Side-chain replacements in a nanobody against AlgQ

The target, the bacterial transcriptional regulatory protein AlgQ: MHTLLIDDQVHSKALPDLITKLLTARQHSLILFQKLAALQQPSAPAAPVPHLLQRFRQTLVDYMALGLFEVFQALEDQPTDSPYRRARDLAQRGYARIARTTQAALAFHDRYDGDLSKVELAELSADLSQLGEQLAERIELEDRIVAAVRKSCDAIAA

The starting binder, a 122-residue nanobody: QVQLQESGGGLVQPGGSLRLSCSASGSISSLKPVGWYRQALGKQRELVANIARSGSAYYIDSVKGRFTISRDNAKNMVYLQMNSLKPEDTAVYFCNALKRSGRGSSSIYQYWGQGTQVTVSS

A model of the two together, with the target as the first chain:
Amino acid sequence: MHTLLIDDQVHSKALPDLITKLLTARQHSLILFQKLAALQQPSAPAAPVPHLLQRFRQTLVDYMALGLFEVFQALEDQPTDSPYRRARDLAQRGYARIARTTQAALAFHDRYDGDLSKVELAELSADLSQLGEQLAERIELEDRIVAAVRKSCDAIAA
Amino acid sequence: QVQLQESGGGLVQPGGSLRLSCSASGSISSLKPVGWYRQALGKQRELVANIARSGSAYYIDSVKGRFTISRDNAKNMVYLQMNSLKPEDTAVYFCNALKRSGRGSSSIYQYWGQGTQVTVSS
Repeated sequence: MHTLLIDDQVHSKALPDLITKLLTARQHSLILFQKLAALQQPSAPAAPVPHLLQRFRQTLVDYMALGLFEVFQALEDQPTDSPYRRARDLAQRGYARIARTTQAALAFHDRYDGDLSKVELAELSADLSQLGEQLAERIELEDRIVAAVRKSCDAIAA
Repeated sequence: QVQLQESGGGLVQPGGSLRLSCSASGSISSLKPVGWYRQALGKQRELVANIARSGSAYYIDSVKGRFTISRDNAKNMVYLQMNSLKPEDTAVYFCNALKRSGRGSSSIYQYWGQGTQVTVSS
């Protein structure tokens, strides 16, 4: 009983730090996504697509894991009277989007689990476009959650 | 490392009930989240319900109040109790679990069962 109460309080106090970790991982993934997407344009300079793709695959899954196992888990664990209940409610109402976009990211990762030197650029371009639509939907929800967490943090500090 | 096996599907009349079970070959305490998905003929697989490590449950709107997800740690089982079944609930139901890698990178392991058919005759 005491351990569960302490864990709940730690989750509440740790949520802003988890948000920072999520946004850092997201930025890393989006930078690599943008580099890969730019290489699909006809005027793009030559670049080592296999290396960038491998790094993007790794950072993408890391970003998904931070969201799923740390941020969204901590929100689900918030007690009913938590000062973060608005953010919890946003994550709960949007869970179908969280699940769908996680599945899309995992499918992309798994599709490119092989010899990346043989990747067809037209197929990669199509897959990046489809993944980008999913990432935009996820980021829209994440931004609402982040804003709610920050508003709660401001109210607590005031 | 984890194998998921669904059971409990079958044919039922509208308004009837079924209880789906998902057994895991590994420790269920390391699986988060655990959830049920369904796929109707010609449709995309959709989330139905999941249960977080905390025990908090999520349900899509179309099943709220009719379906209950639960877990039994002693038996290493996850259940989906489905009441007031409708023809629209007809689908193959899949158990799904995600596990964070415990070594090196922050990877995700994903596990799916083989699926169990639920048919609600009109």

The site is helical. The nanobody's CDR3 covers a hydrophobic patch formed by AlgQ V61, M64, A65, L68, F69 and L106, bordered by D62, E70 and Q103. CDR1 rests against target L68, and CDR2 against target Q92 and Y95. Numbering is sequential along each chain and follows no antibody scheme. All structures and outcomes are model predictions, and experiments might show otherwise.

The R53I+Y58F+S106E mutant should bind AlgQ far less tightly than the parent sequence, here the starting nanobody. In the parent, binder R53 grazes target Q73, Y58 lies against target Q92 and Y95, and S106 touches target D62. The mutant cannot be placed reliably. A glutamate beside D62 could cause repulsion, but that effect cannot be separated from the other replacements.

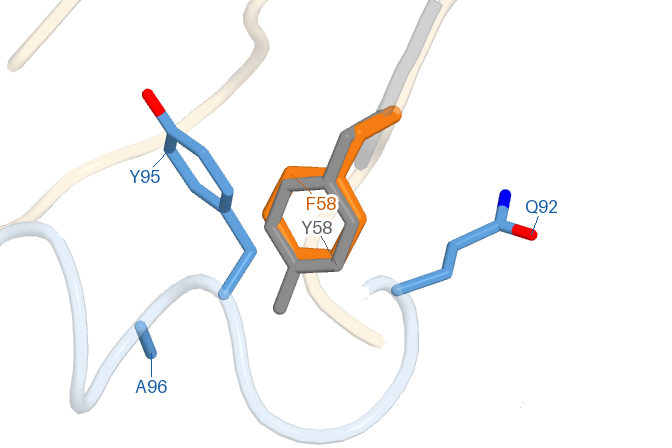
Y58F laid onto the parent's pose near target Q92, Y95 and A96, with the old side chain gray, the new one orange and target residues blue. Throughout, dashed lines are the polar contacts of just the one model drawn; some don't hold up in repeat predictions, and the text doesn't count them.

With A52K+R100L, the modelled complex seems more loosely bound. Binder R100 normally lies along target F69 and forms a salt bridge with E70, while binder A52 only brushes target E76. No dependable pose emerges for the mutant. Leucine could supply nonpolar contact but cannot pair with a carboxylate, so losing the salt bridge is a plausible cost.

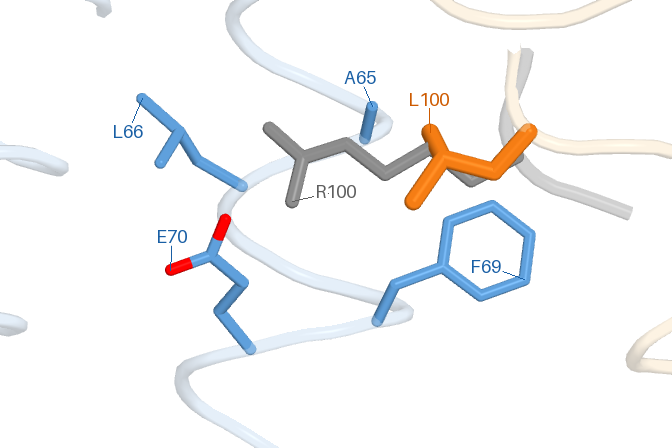
R100L beside target A65, L66, F69 and E70.

The predicted interface of L98W+S106P is likely better than that of the parent sequence. Tryptophan keeps the leucine's contacts with target L68 and L106, reaches T102 and Q103, and hydrogen-bonds to Y95. Proline trades the serine's contact with target D62 for V61, L106 and H109, and may also stiffen the loop. The nanobody shifts, bringing its P33 against target Y95 and its A52 against target E76, while its Y58 leaves Y95. Both replacements are carried forward.

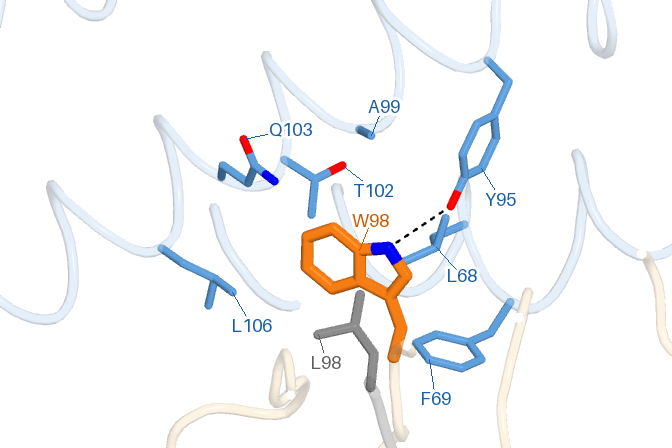
L98W among target L68, Y95, T102, Q103 and L106.

K32T+P33Y+S107I is expected to weaken the complex greatly. In the parent, binder K32 forms a salt bridge with target E76, P33 fits against target L68 and Y95, and S107 hydrogen-bonds to target D62 and the V61 backbone. The replacements remove the charge and hydroxyl behind those bonds and put a large ring where proline fitted. The mutant has no trustworthy pose to show which matters most.

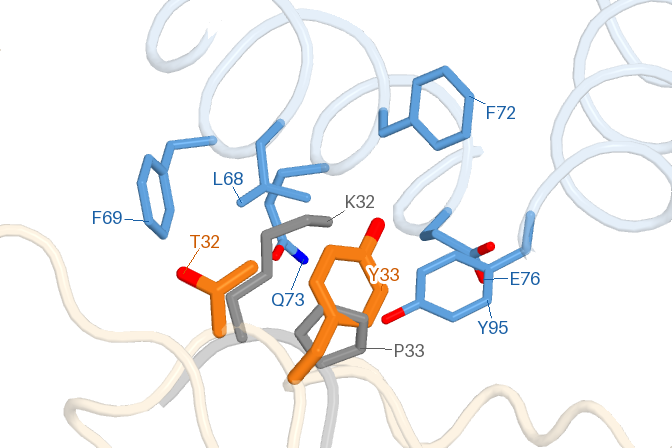
K32T and P33Y near target L68, F69, Q73, E76 and Y95.

The K32F+Q110N mutant is predicted to bind more tightly than the parent sequence. Phenylalanine gives up the lysine's contacts with target F69, Q73 and E76 and settles against L68. Where the glutamine simply touched target Q103, the shorter asparagine hydrogen-bonds to it and meets L106. Binder Y37 and N96 also gain hydrogen bonds to Q103, and binder Y58 returns to target Y95. These gains may outweigh the lost salt bridge. Both replacements are kept.

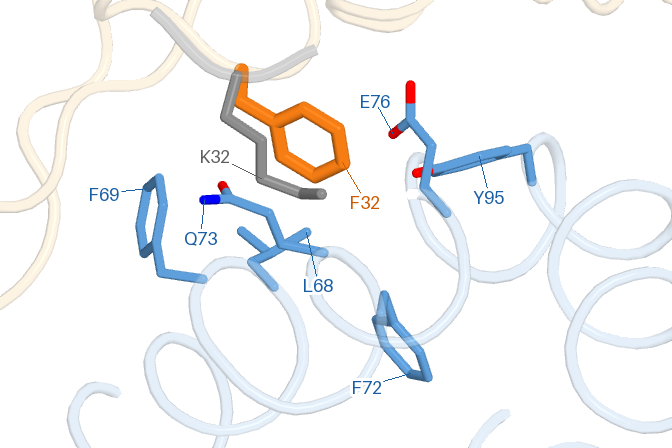
K32F near target L68, F69, Q73 and E76.

With R53P+S107N+I108Q, the computed complex seems much more loosely bound. The parent's I108 sits among target V61, M64, A65, F69 and L106, its R53 forms a salt bridge with target D77, and its S107 bonds to target D62. The mutant's placement is uncertain. A polar amide would probably suit the hydrophobic patch poorly, and proline at 53 removes both a charge and a backbone NH.

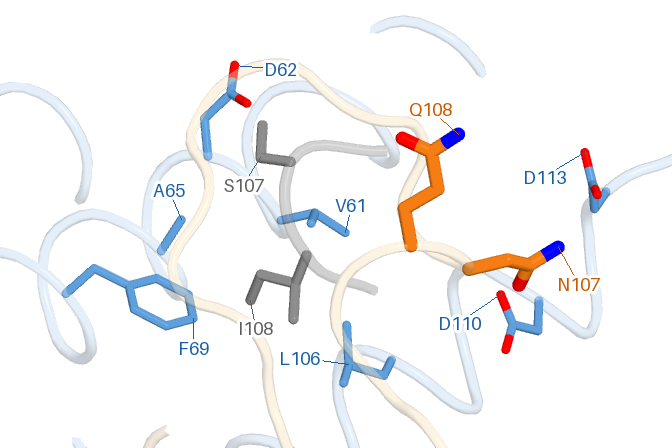
I108Q and S107N laid onto the parent's pose, with target V61, D62, A65, F69 and L106.

For F32R+S54A, the modelled interface is likely worse than the parent's. Binder residue 32 moves from target L68 to F69 and Q73, much where the original lysine lay. Alanine loses the serine's contact with target E76 and only skims D77. Binder R53, Y58 and W112 also lose their packing against target Q73, Y95 and Q103, respectively, suggesting a loosening beyond the replaced residues.

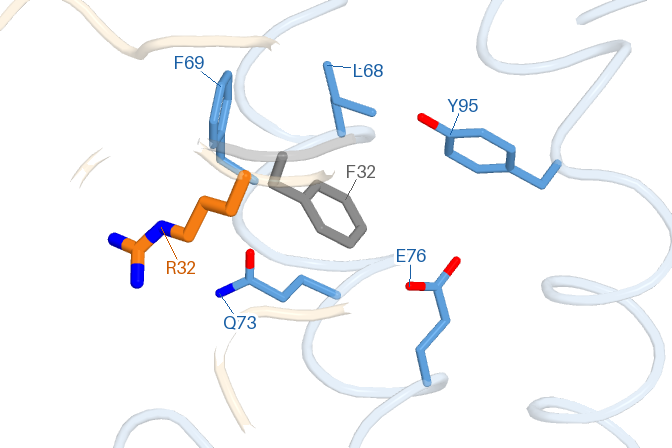
F32R near target L68, F69 and Q73.

S107D+I108V is expected to weaken the complex severely, and the mutant finds no convincing pose. Aspartate puts a negative charge where binder S107 hydrogen-bonds to target D62, which is itself acidic. Valine offers one carbon fewer than binder I108 to the patch around target V61, F69 and L106. Repulsion, poorer filling or both could be responsible.

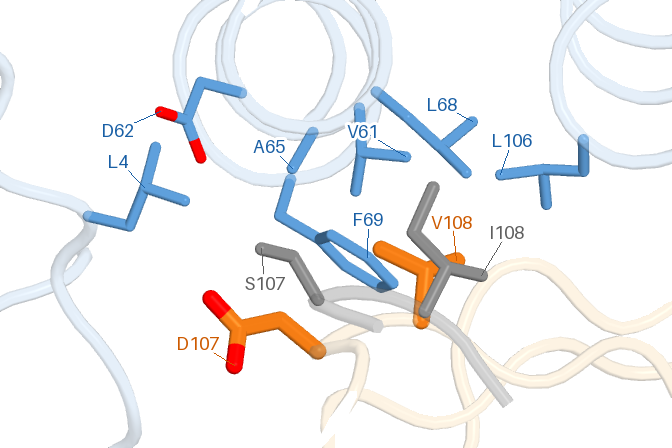
I108V and S107D beside target V61, D62, A65, F69 and L106.

The R53S+K99R+G102R mutant is predicted to bind less tightly than the parent sequence. Serine loses the arginine's salt bridge to target D77 and hardly reaches Q73. Binder residue 99 stays at the margin of target F69, and the new R102 touches target L5. The pose moves and makes some fresh contacts, but binder Y37 and N96 lose their hydrogen bonds to target Q103, and binder Y58 leaves target Y95, apparently a poor exchange.

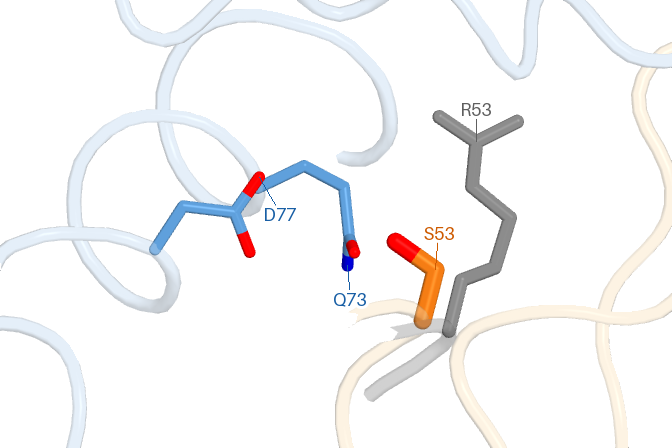
R53S near target Q73 and D77, with the parent laid onto the mutant's pose.

With A52L+Y58I+W98L, the modelled complex seems more tightly bound. Binder L52 keeps the alanine's contact with target E76 and extends to Y95, which binder I58 touches as the tyrosine did. Restoring leucine at 98 leaves only glancing contacts where tryptophan packed broadly, and binder Y37 loses its hydrogen bond to target Q103. Fuller nonpolar packing around Y95 may compensate, although no replacement is tested alone. All three enter the parent sequence.

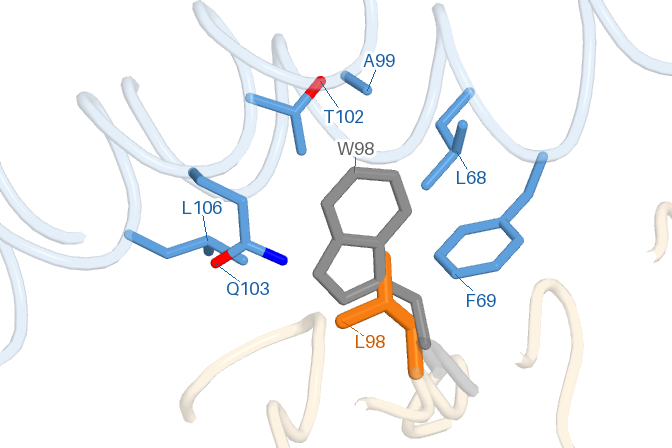
W98L among target L68, F69, A99, T102, Q103 and L106.

The computed interface of P33S+S54L+N110Y is likely far worse than the parent's. Serine at 33 loses the proline's packing against target L68, and leucine at 54 cannot keep the hydrogen bond to target E76. Tyrosine still touches target Q103 and L106 but lacks the asparagine's hydrogen bond to Q103, and binder N96 loses its own as well. Added bulk appears a poor substitute for these polar contacts.

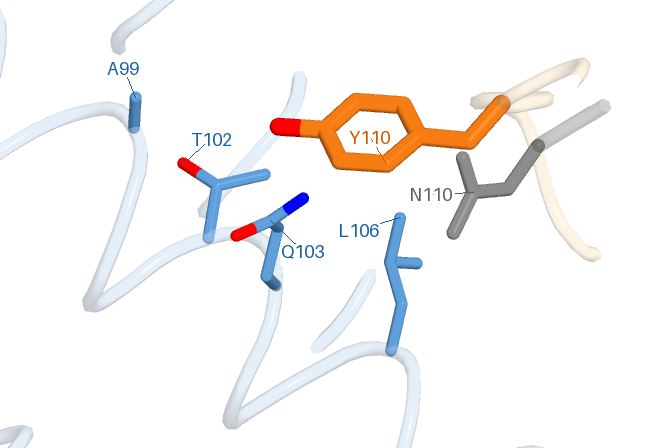
N110Y beside target A99, T102, Q103 and L106.

N50K+N96G+L98D is expected to weaken the complex sharply. The parent's N50 hydrogen-bonds to target Y95 and its N96 to target Q103, and both amides are removed. Binder L98 makes only light contact, but it faces target L68, F69 and L106, where burying an aspartate would probably be costly. The mutant's pose is too uncertain to confirm either explanation.

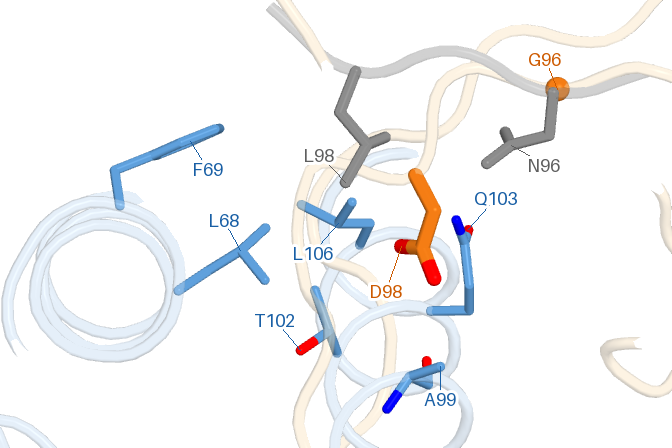
L98D and N96G laid onto the parent's pose, with target L68, F69, Q103 and L106.

The F32Y+N96S+R100V mutant is predicted to bind far less tightly than the parent sequence, and it has no well-defined pose. Binder F32 only grazes target F69 in this parent, so its contacts explain little. More plausibly, serine is too short to keep the bond from binder N96 to target Q103, or valine cannot make up for the arginine's contact with target F69 and salt bridge to E70.

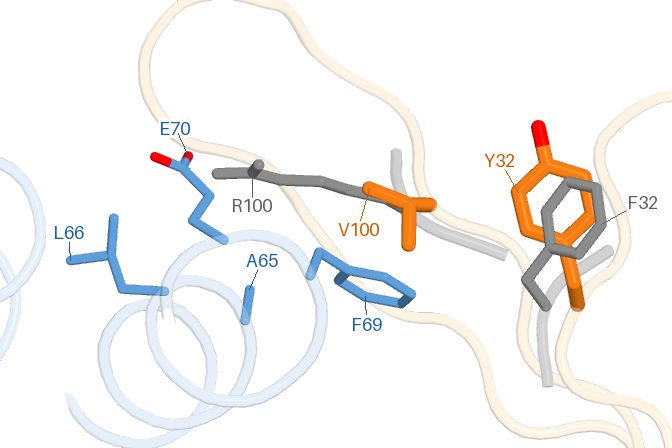
R100V and F32Y laid onto the parent's pose, with target A65, L66, F69 and E70.

With N96K+S105N, the predicted complex seems much more loosely bound. Lysine scarcely touches target Q103, and the hydrogen bonds to it from both binder N96 and N110 disappear. Binder residue 105, previously without steady contact, merely brushes target Q54 and Q58. Disruption around Q103 is the likelier cause.

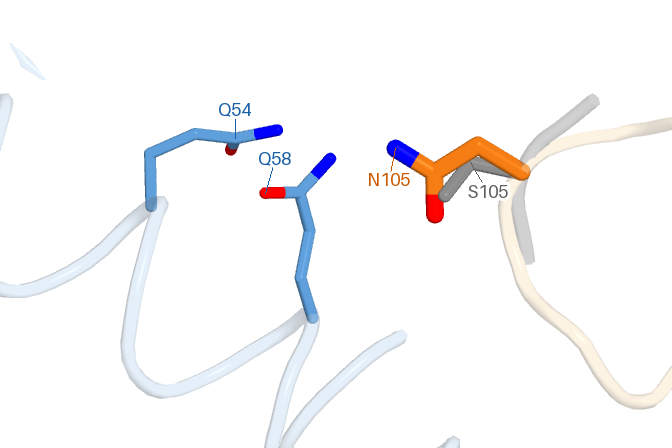
S105N near target Q54 and Q58.

For S56T+I58L+S107G, the modelled interface is likely about equal to the parent's. Leucine covers target Y95 as isoleucine does. Threonine loses the hydrogen bond from binder S56 to target E76, and glycine loses the one from binder S107 to target D62. Those bonds therefore seem dispensable, at least in this combination. The parent sequence is retained.

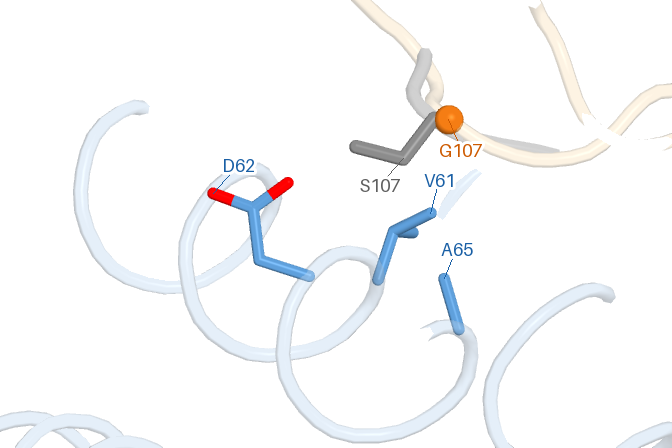
S107G beside target V61, D62 and A65.

F32L+S54D+N110R is expected to weaken the complex greatly. Leucine at 32, like the phenylalanine, makes only faint contact. Aspartate at 54 puts a like charge next to target E76, where serine made a hydrogen bond. Arginine gains a salt bridge to target D110 and a bond to the L106 backbone, but gives up the asparagine's bond to target Q103. The gains apparently fail to offset that loss and the repulsion.

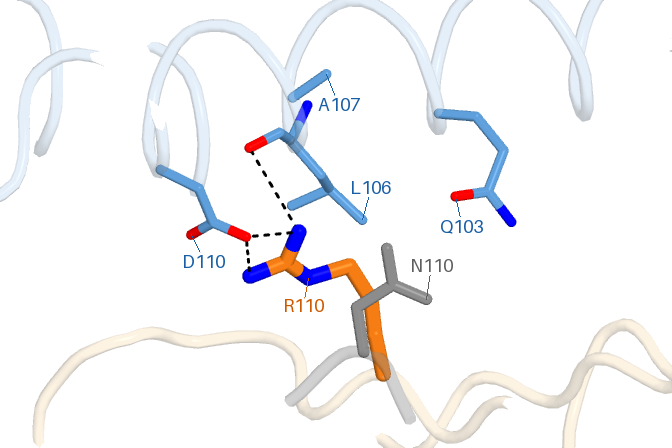
N110R among target Q103, L106, A107 and D110.

The best design is K32F+A52L+Y58I+S106P+Q110N relative to the start, with position 98 back at leucine. It is predicted to bind far better than the starting nanobody, through a confidently modelled interface.

Its sequence: QVQLQESGGGLVQPGGSLRLSCSASGSISSLFPVGWYRQALGKQRELVANILRSGSAIYIDSVKGRFTISRDNAKNMVYLQMNSLKPEDTAVYFCNALKRSGRGSPSIYNYWGQGTQVTVSS

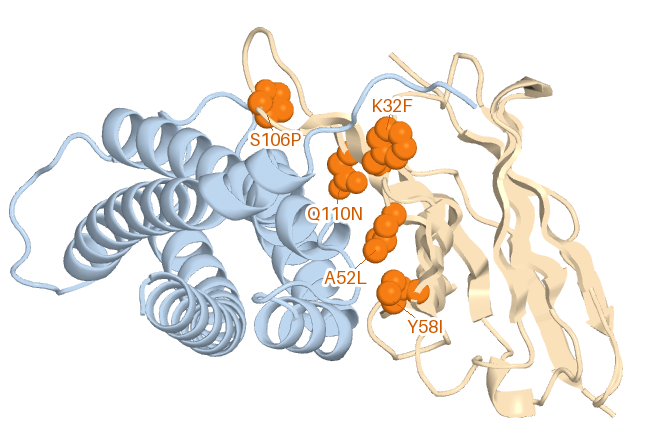
The whole final complex, with AlgQ pale blue, the nanobody pale orange and the side chains that differ from the start as orange spheres.

The predictions favor hydrophobic coverage of two areas of AlgQ, though every preference is inferred from replacements made in groups. Binder I108 fills the patch of target V61, M64, A65, F69 and L106, with binder P106 against target H109 and binder P33 against target L68. Nearby, binder position 98 accepts leucine or tryptophan. Around target Y95, the favored binder residues are L52, isoleucine or leucine at 58, and a hydrogen-bonding N50. Binder F32 belongs to an improved pair but ends with little contact.

They also favor specific polar partners: asparagines at binder 96 and 110 for target Q103, arginine at 100 for target F69 and E70, arginine at 53 near target Q73 and D77, and serine at 54 for target E76. Binder positions 56 and 107 appear to tolerate threonine and glycine, respectively. The predictions disfavor acidic side chains facing target D62 or E76, polar or charged ones at binder 98 and 108, and replacements that trade the asparagines' hydrogen bonds to target Q103 for bulk or charge.